# Refining a nanobody against a DUF2087 domain-containing protein

The target is a DUF2087 domain-containing protein from Proteinivorax, possibly just one domain of it: MNEIFETTQAQQEKIIKNYFEENEKLKLKQMPAKQKRKAVILKRIAEEFNPDSKYTEKEVNDLIENIYPDYVTIRRYLIEFGFMERTKDGSKYWIKR

The starting binder is a nanobody (VHH): QVQLVESGGGLVQVGGSLRLSCVVSGSISSVNNMGWYRQAPGKRREMVADIRGTGNIFYAGSVKGRFTISRDNAKKTSYLQMNNVKPEDTGVYYCRLGIGFEYWGQGTQVTVSS

Numbering runs sequentially along each chain, without an antibody numbering scheme. Every structure and binding outcome here comes from prediction, and none from measurement.

The site combines helices, which carry the target's Q9, Q12, E13, I16, K43, R44, E47 and E48, with loops that include E22 to L26 and N50. The binder's CDR1 lies along the E22 to L26 loop and reaches R44, CDR2 gathers around E48, and CDR3 extends from K43 and E47 toward Q9. Each candidate is built on the baseline, the best design so far, and compared with it.

## 1. Positions 53 and 54

The first candidate changes G to F at position 53 and T to G at position 54, both in CDR2, and it appears to impair predicted binding. In the baseline, the backbone of G53 hydrogen-bonds to the target's L26 and E48, while T54 bonds to E48 and rests against I67. The candidate cannot be placed reliably on the target, so its contacts are unknown. Either the added ring or the missing threonine side chain could be responsible.

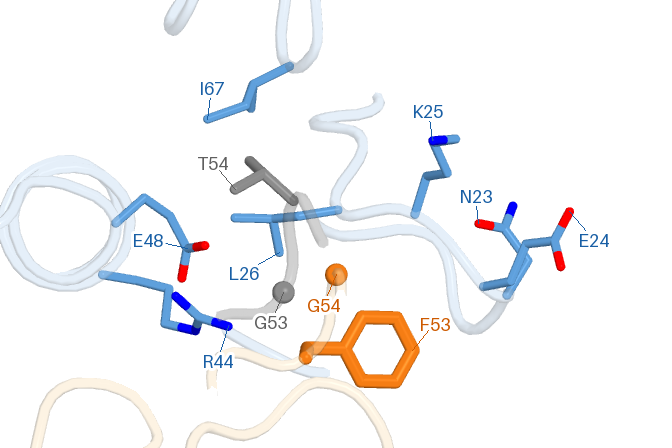
G to F at position 53 and T to G at position 54 near the target's L26, E48 and I67, with old side chains gray, new ones orange and target residues blue. Throughout, dashed lines are the polar contacts of just the one model drawn; the text follows the consensus of the predictions, so the two can differ.

## 2. Position 101

Modeling suggests that, with F to T at position 101, the binder loses affinity. F101, in CDR3, lies against the target's Q9 and Q12. Threonine gives no dependable bound structure, perhaps because it is too small to cover these glutamines.

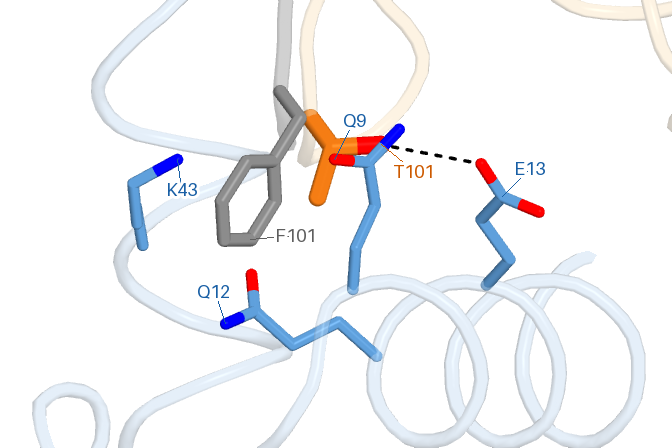
F to T at position 101, beside the target's Q9, Q12 and E13.

## 3. Positions 27 and 53

The binder is changed by S to G at position 27 and G to D at position 53, and a large predicted impairment follows. S27, in CDR1, only grazes the target's K17, whereas G53 bonds directly to L26 and E48. The new binding mode is unresolved. An aspartate might be repelled by the target's E24 and E48, although its effect is not isolated here.

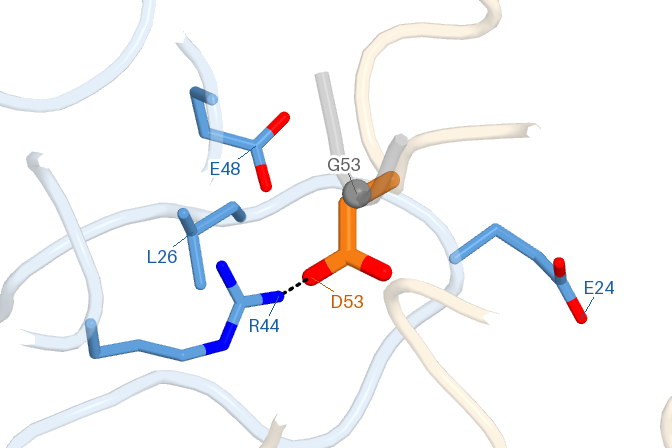
G to D at position 53, near the target's E24, L26 and E48.

## 4. Position 101

With F to H at position 101, predicted binding deteriorates. No trustworthy arrangement replaces the phenylalanine's contact with the target's Q9 and Q12. Histidine is also aromatic, but smaller and more polar, so a ring alone seems insufficient.

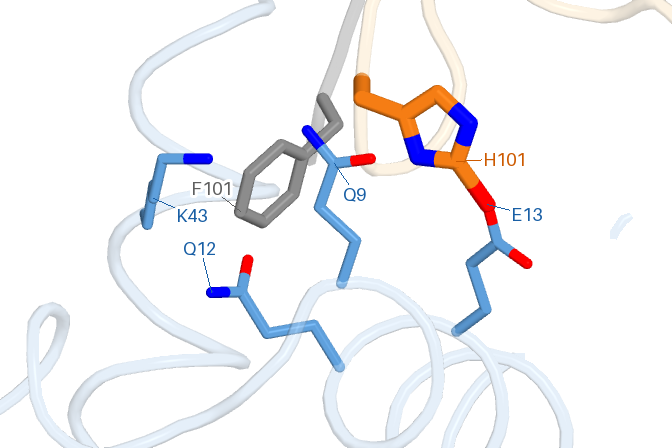
F to H at position 101, beside the target's Q9, Q12 and E13.

## 5. Position 53

For G to S at position 53, the computed outcome is negative for binding. The complex becomes too uncertain to show whether the backbone bonds to the target's L26 and E48 survive. Since this change stands alone, even a small side chain seems unwelcome. Space may be tight, or the loop may need a backbone shape that glycine adopts most easily.

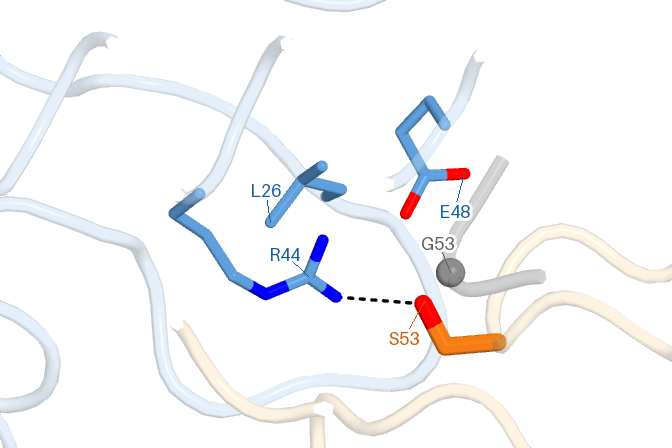
G to S at position 53, near the target's L26, R44 and E48.

## 6. Position 101

Next comes F to I at position 101, which is predicted to weaken binding. The contact with the target's Q9 and Q12 again gives way to an uncertain placement. Isoleucine keeps the hydrophobic character, so the three substitutions together suggest that phenylalanine's broad, flat, nonpolar face matters.

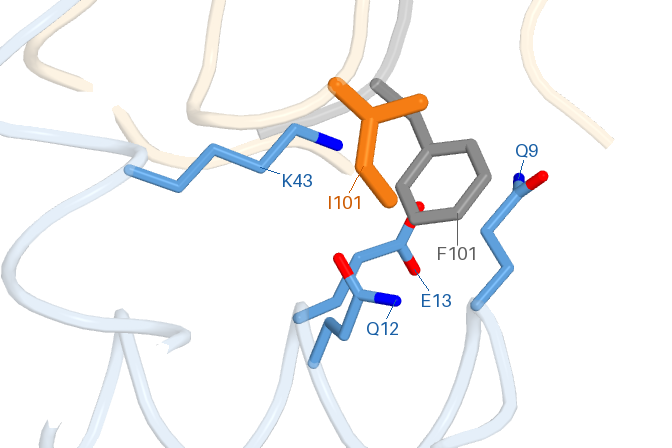
F to I at position 101, beside the target's Q9, Q12 and E13.

## 7. Position 52

Modeling suggests that R to H at position 52 costs the binder much of its affinity. R52, in CDR2, hydrogen-bonds to the backbone of the target's E47 and lies along E48. Histidine yields no reliable complex. Being shorter and mostly uncharged, it probably suits this acidic patch less well.

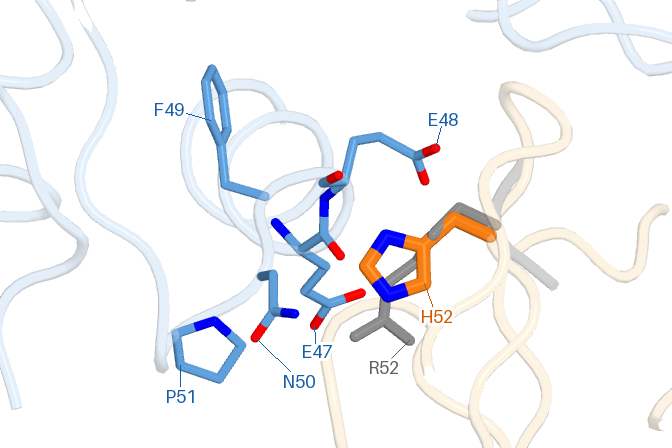
R to H at position 52, near the target's E47, E48 and N50.

## 8. Positions 56 and 98

The binder takes N to K at position 56 and G to N at position 98, and weaker binding is expected. Both original residues are marginal contacts: N56 in CDR2 brushes the target's L63, and G98 in CDR3 brushes R44 and E47. The candidate's placement is uncertain, and these faint contacts do not explain the loss. The starting design is still the baseline.

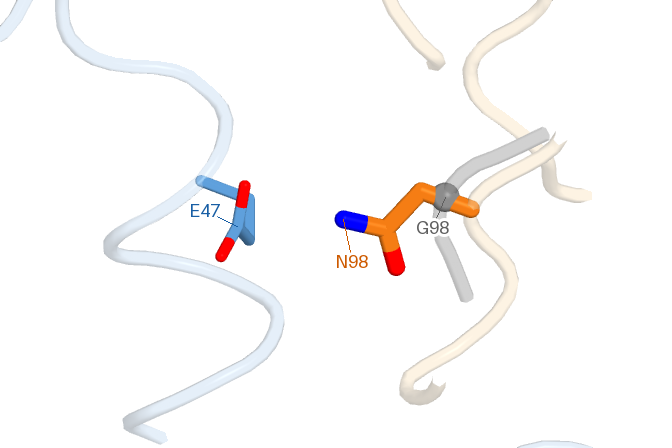
G to N at position 98, beside the target's E47.

## 9. Positions 98 and 100

With G to L at position 98 and G to L at position 100, predicted binding improves greatly. L98 now rests against the target's E47, which glycine only skimmed. L100 keeps its backbone bonds to K43 and E47 and adds side-chain contact with Q12, I16, K43 and R44. The binder's V31 also gains a backbone bond to R44.

Long charged side chains have nonpolar stems, and the leucines plausibly fill vacant space against those stems and I16. Their separate contributions are unknown. Both are carried into the new baseline.

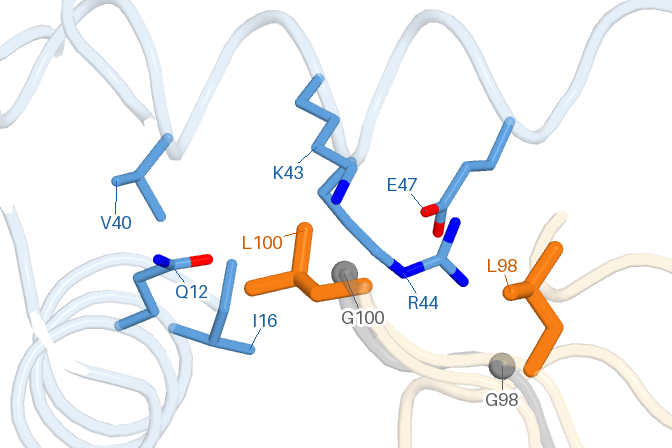
G to L at positions 98 and 100, among the target's Q12, I16, K43, R44 and E47.

## 10. Position 32

For N to T at position 32, the computed outcome is essentially flat. Either residue makes only glancing contact with the target's R44 from this CDR1 position. The binder's S30 loses its hydrogen bond to the target's E22 with no evident cost. The baseline keeps N32.

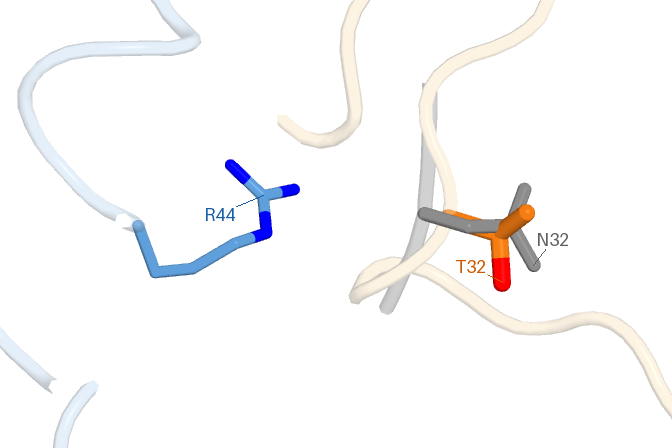
N to T at position 32, beside the target's R44.

## 11. Position 52

This candidate carries R to K at position 52, which appears to enhance predicted binding. Like arginine, lysine bonds to the backbone of the target's E47 and lies along E48, so the contacts do not explain the gain. Together with the histidine result, it suggests that a long, positive side chain suits this spot. K52 joins the baseline.

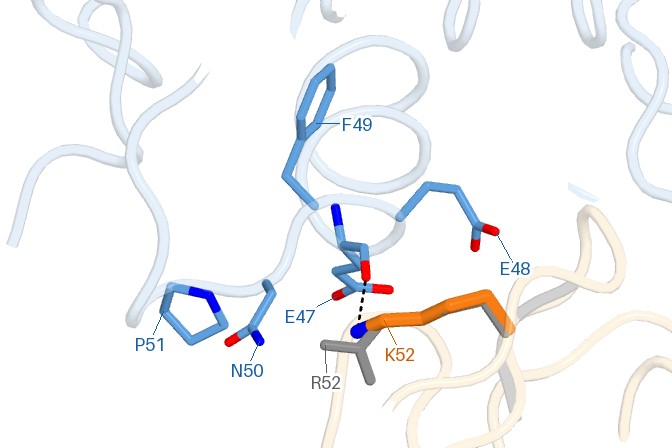
R to K at position 52, near the target's E47, E48 and N50.

## 12. Positions 32 and 98

Modeling suggests that, with N to R at position 32 and L to Q at position 98, the binder loses affinity. R32 still only skims the target's R44, and Q98 still lies against E47. The binder's S30 and N73 gain bonds to the target's E22 and E24, but V31 loses its backbone bond to R44. Repulsion between the arginines or a more polar surface at position 98 could each contribute. Neither change is kept.

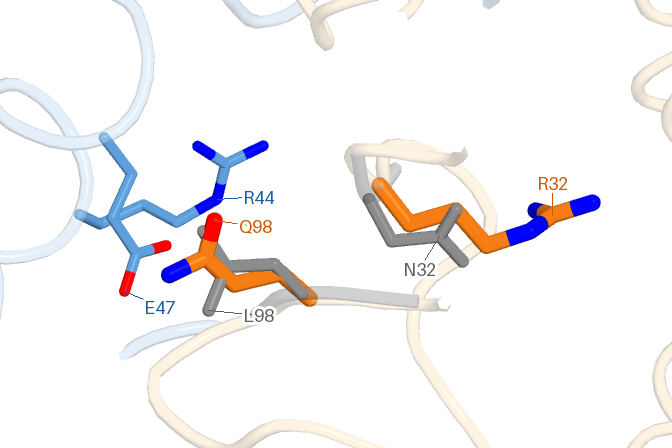
N to R at position 32 and L to Q at position 98, near the target's R44 and E47.

## 13. Position 53

The binder is changed by G to V at position 53, and the predicted result is a severe impairment. Valine touches the target's E24 and L26, but the backbone bonds to L26 and E48 disappear. The binder's T54 also loses contact with the target's I67, while framework residue N73 comes up against E24. The side chain seems to push CDR2 out of position, which fits the losses in every candidate that replaces G53.

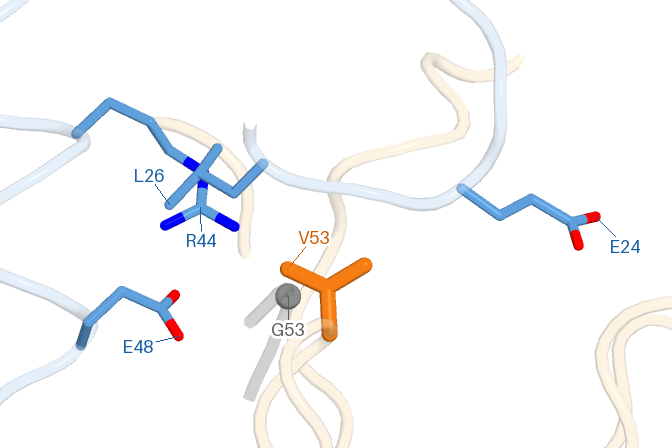
G to V at position 53, near the target's E24, L26 and E48.

## 14. Positions 33 and 52

With N to A at position 33 and K to R at position 52, predicted binding deteriorates sharply. N33, in CDR1, hydrogen-bonds to the target's R44, E48 and the backbone of E47, whereas alanine merely grazes R44. R52 makes the same contacts as lysine. The binder's V31 loses its hold on the target's L26 and R44, and L100 its bond to K43. New framework contacts from R71 and N73 to the target's E24 do not compensate.

Candidate 11 suggests that arginine accounts for some of the loss. The missing N33 bonds probably add to it, though alanine is not tested alone.

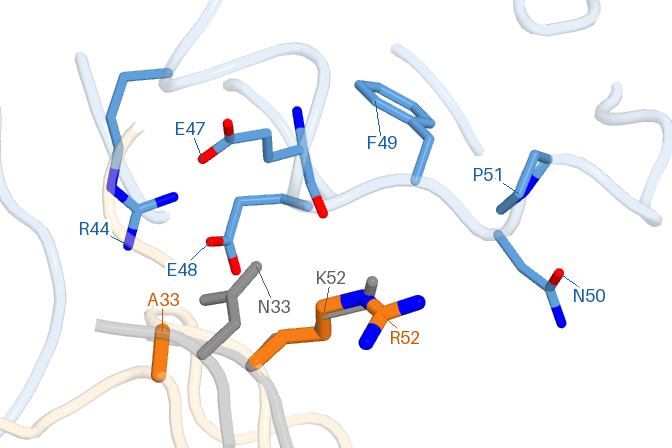
N to A at position 33 and K to R at position 52, near the target's R44, E47 and E48.

## 15. Position 31

For V to Y at position 31, the computed outcome is about neutral. Tyrosine preserves valine's contact with the target's L26 and its backbone bond to R44, and it also reaches E22. The binder's L100 gains contact with the target's V40. Extra contact does not ensure a better prediction, and V31 stays.

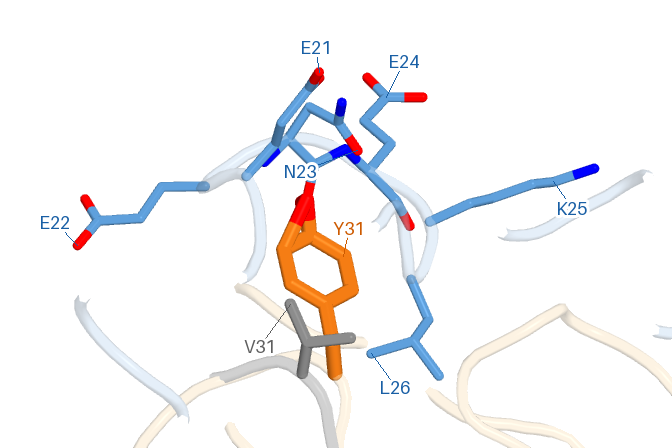
V to Y at position 31, beside the target's loop from E21 to L26.

## 16. Position 30

Here the change is S to G at position 30, and it is predicted to strengthen binding. Serine hydrogen-bonds to the target's E22, while glycine makes no persistent contact, so the contacts do not account for the gain. The bond may be worth little, as candidate 10 hints, and glycine might let CDR1 settle more comfortably. G30 is kept.

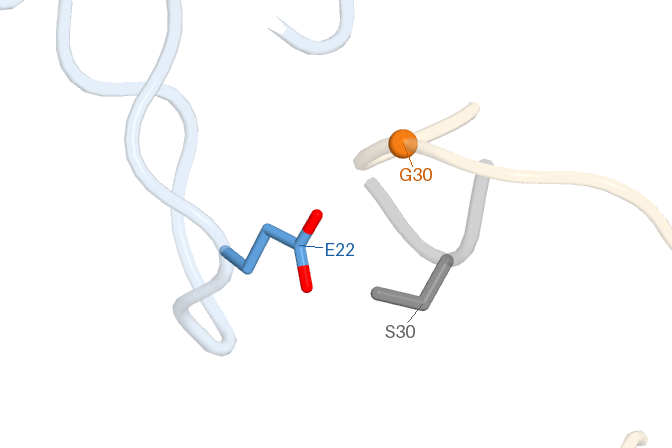
S to G at position 30, beside the target's E22.

## The resulting design

The best design overall is candidate 16: QVQLVESGGGLVQVGGSLRLSCVVSGSISGVNNMGWYRQAPGKRREMVADIKGTGNIFYAGSVKGRFTISRDNAKKTSYLQMNNVKPEDTGVYYCRLLILFEYWGQGTQVTVSS

It carries S to G at position 30, R to K at position 52, and G to L at positions 98 and 100. It is predicted to bind far better than the starting design, and its interface is modeled with confidence.

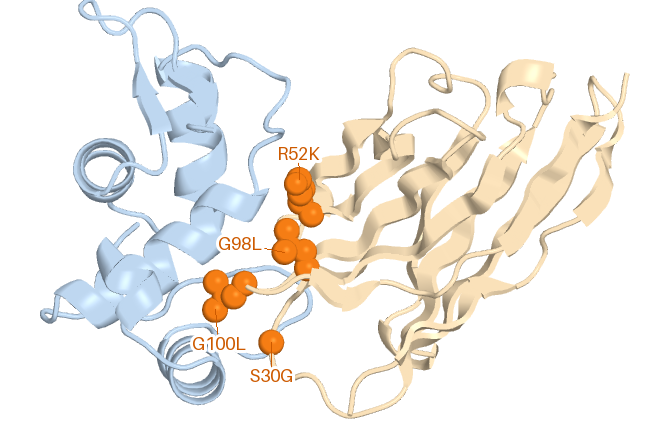
The final complex, with the target pale blue, the binder pale orange and the side chains that differ from the start as orange spheres.

## What this target wants from a binder

The predictions favor a polar network around the target's R44, E47 and E48. On the binder, that means asparagine at position 33, lysine at 52, glycine at 53 and threonine at 54, with the backbone of V31 bonding to R44. The cases for N33 and T54 rest on their contacts and on paired changes.

Beside this network, the predictions favor nonpolar bulk in CDR3. The leucine pair brings the largest predicted gain, with L98 against the target's E47 and L100 against Q12, I16, V40, K43 and R44. Phenylalanine is preferred at position 101, over the target's Q9 and Q12. The binder's F58 and Y103 contact the target's N50 and Q9 but are never varied.

CDR1 has some latitude: position 31 accepts valine or tyrosine against the target's L26, position 32 accepts asparagine or threonine, and glycine is favored over serine at 30. The predictions argue against a side chain at position 53, histidine at 52, smaller replacements for F101, and trading the central hydrogen bonds for added contact with the target's E22 or E24.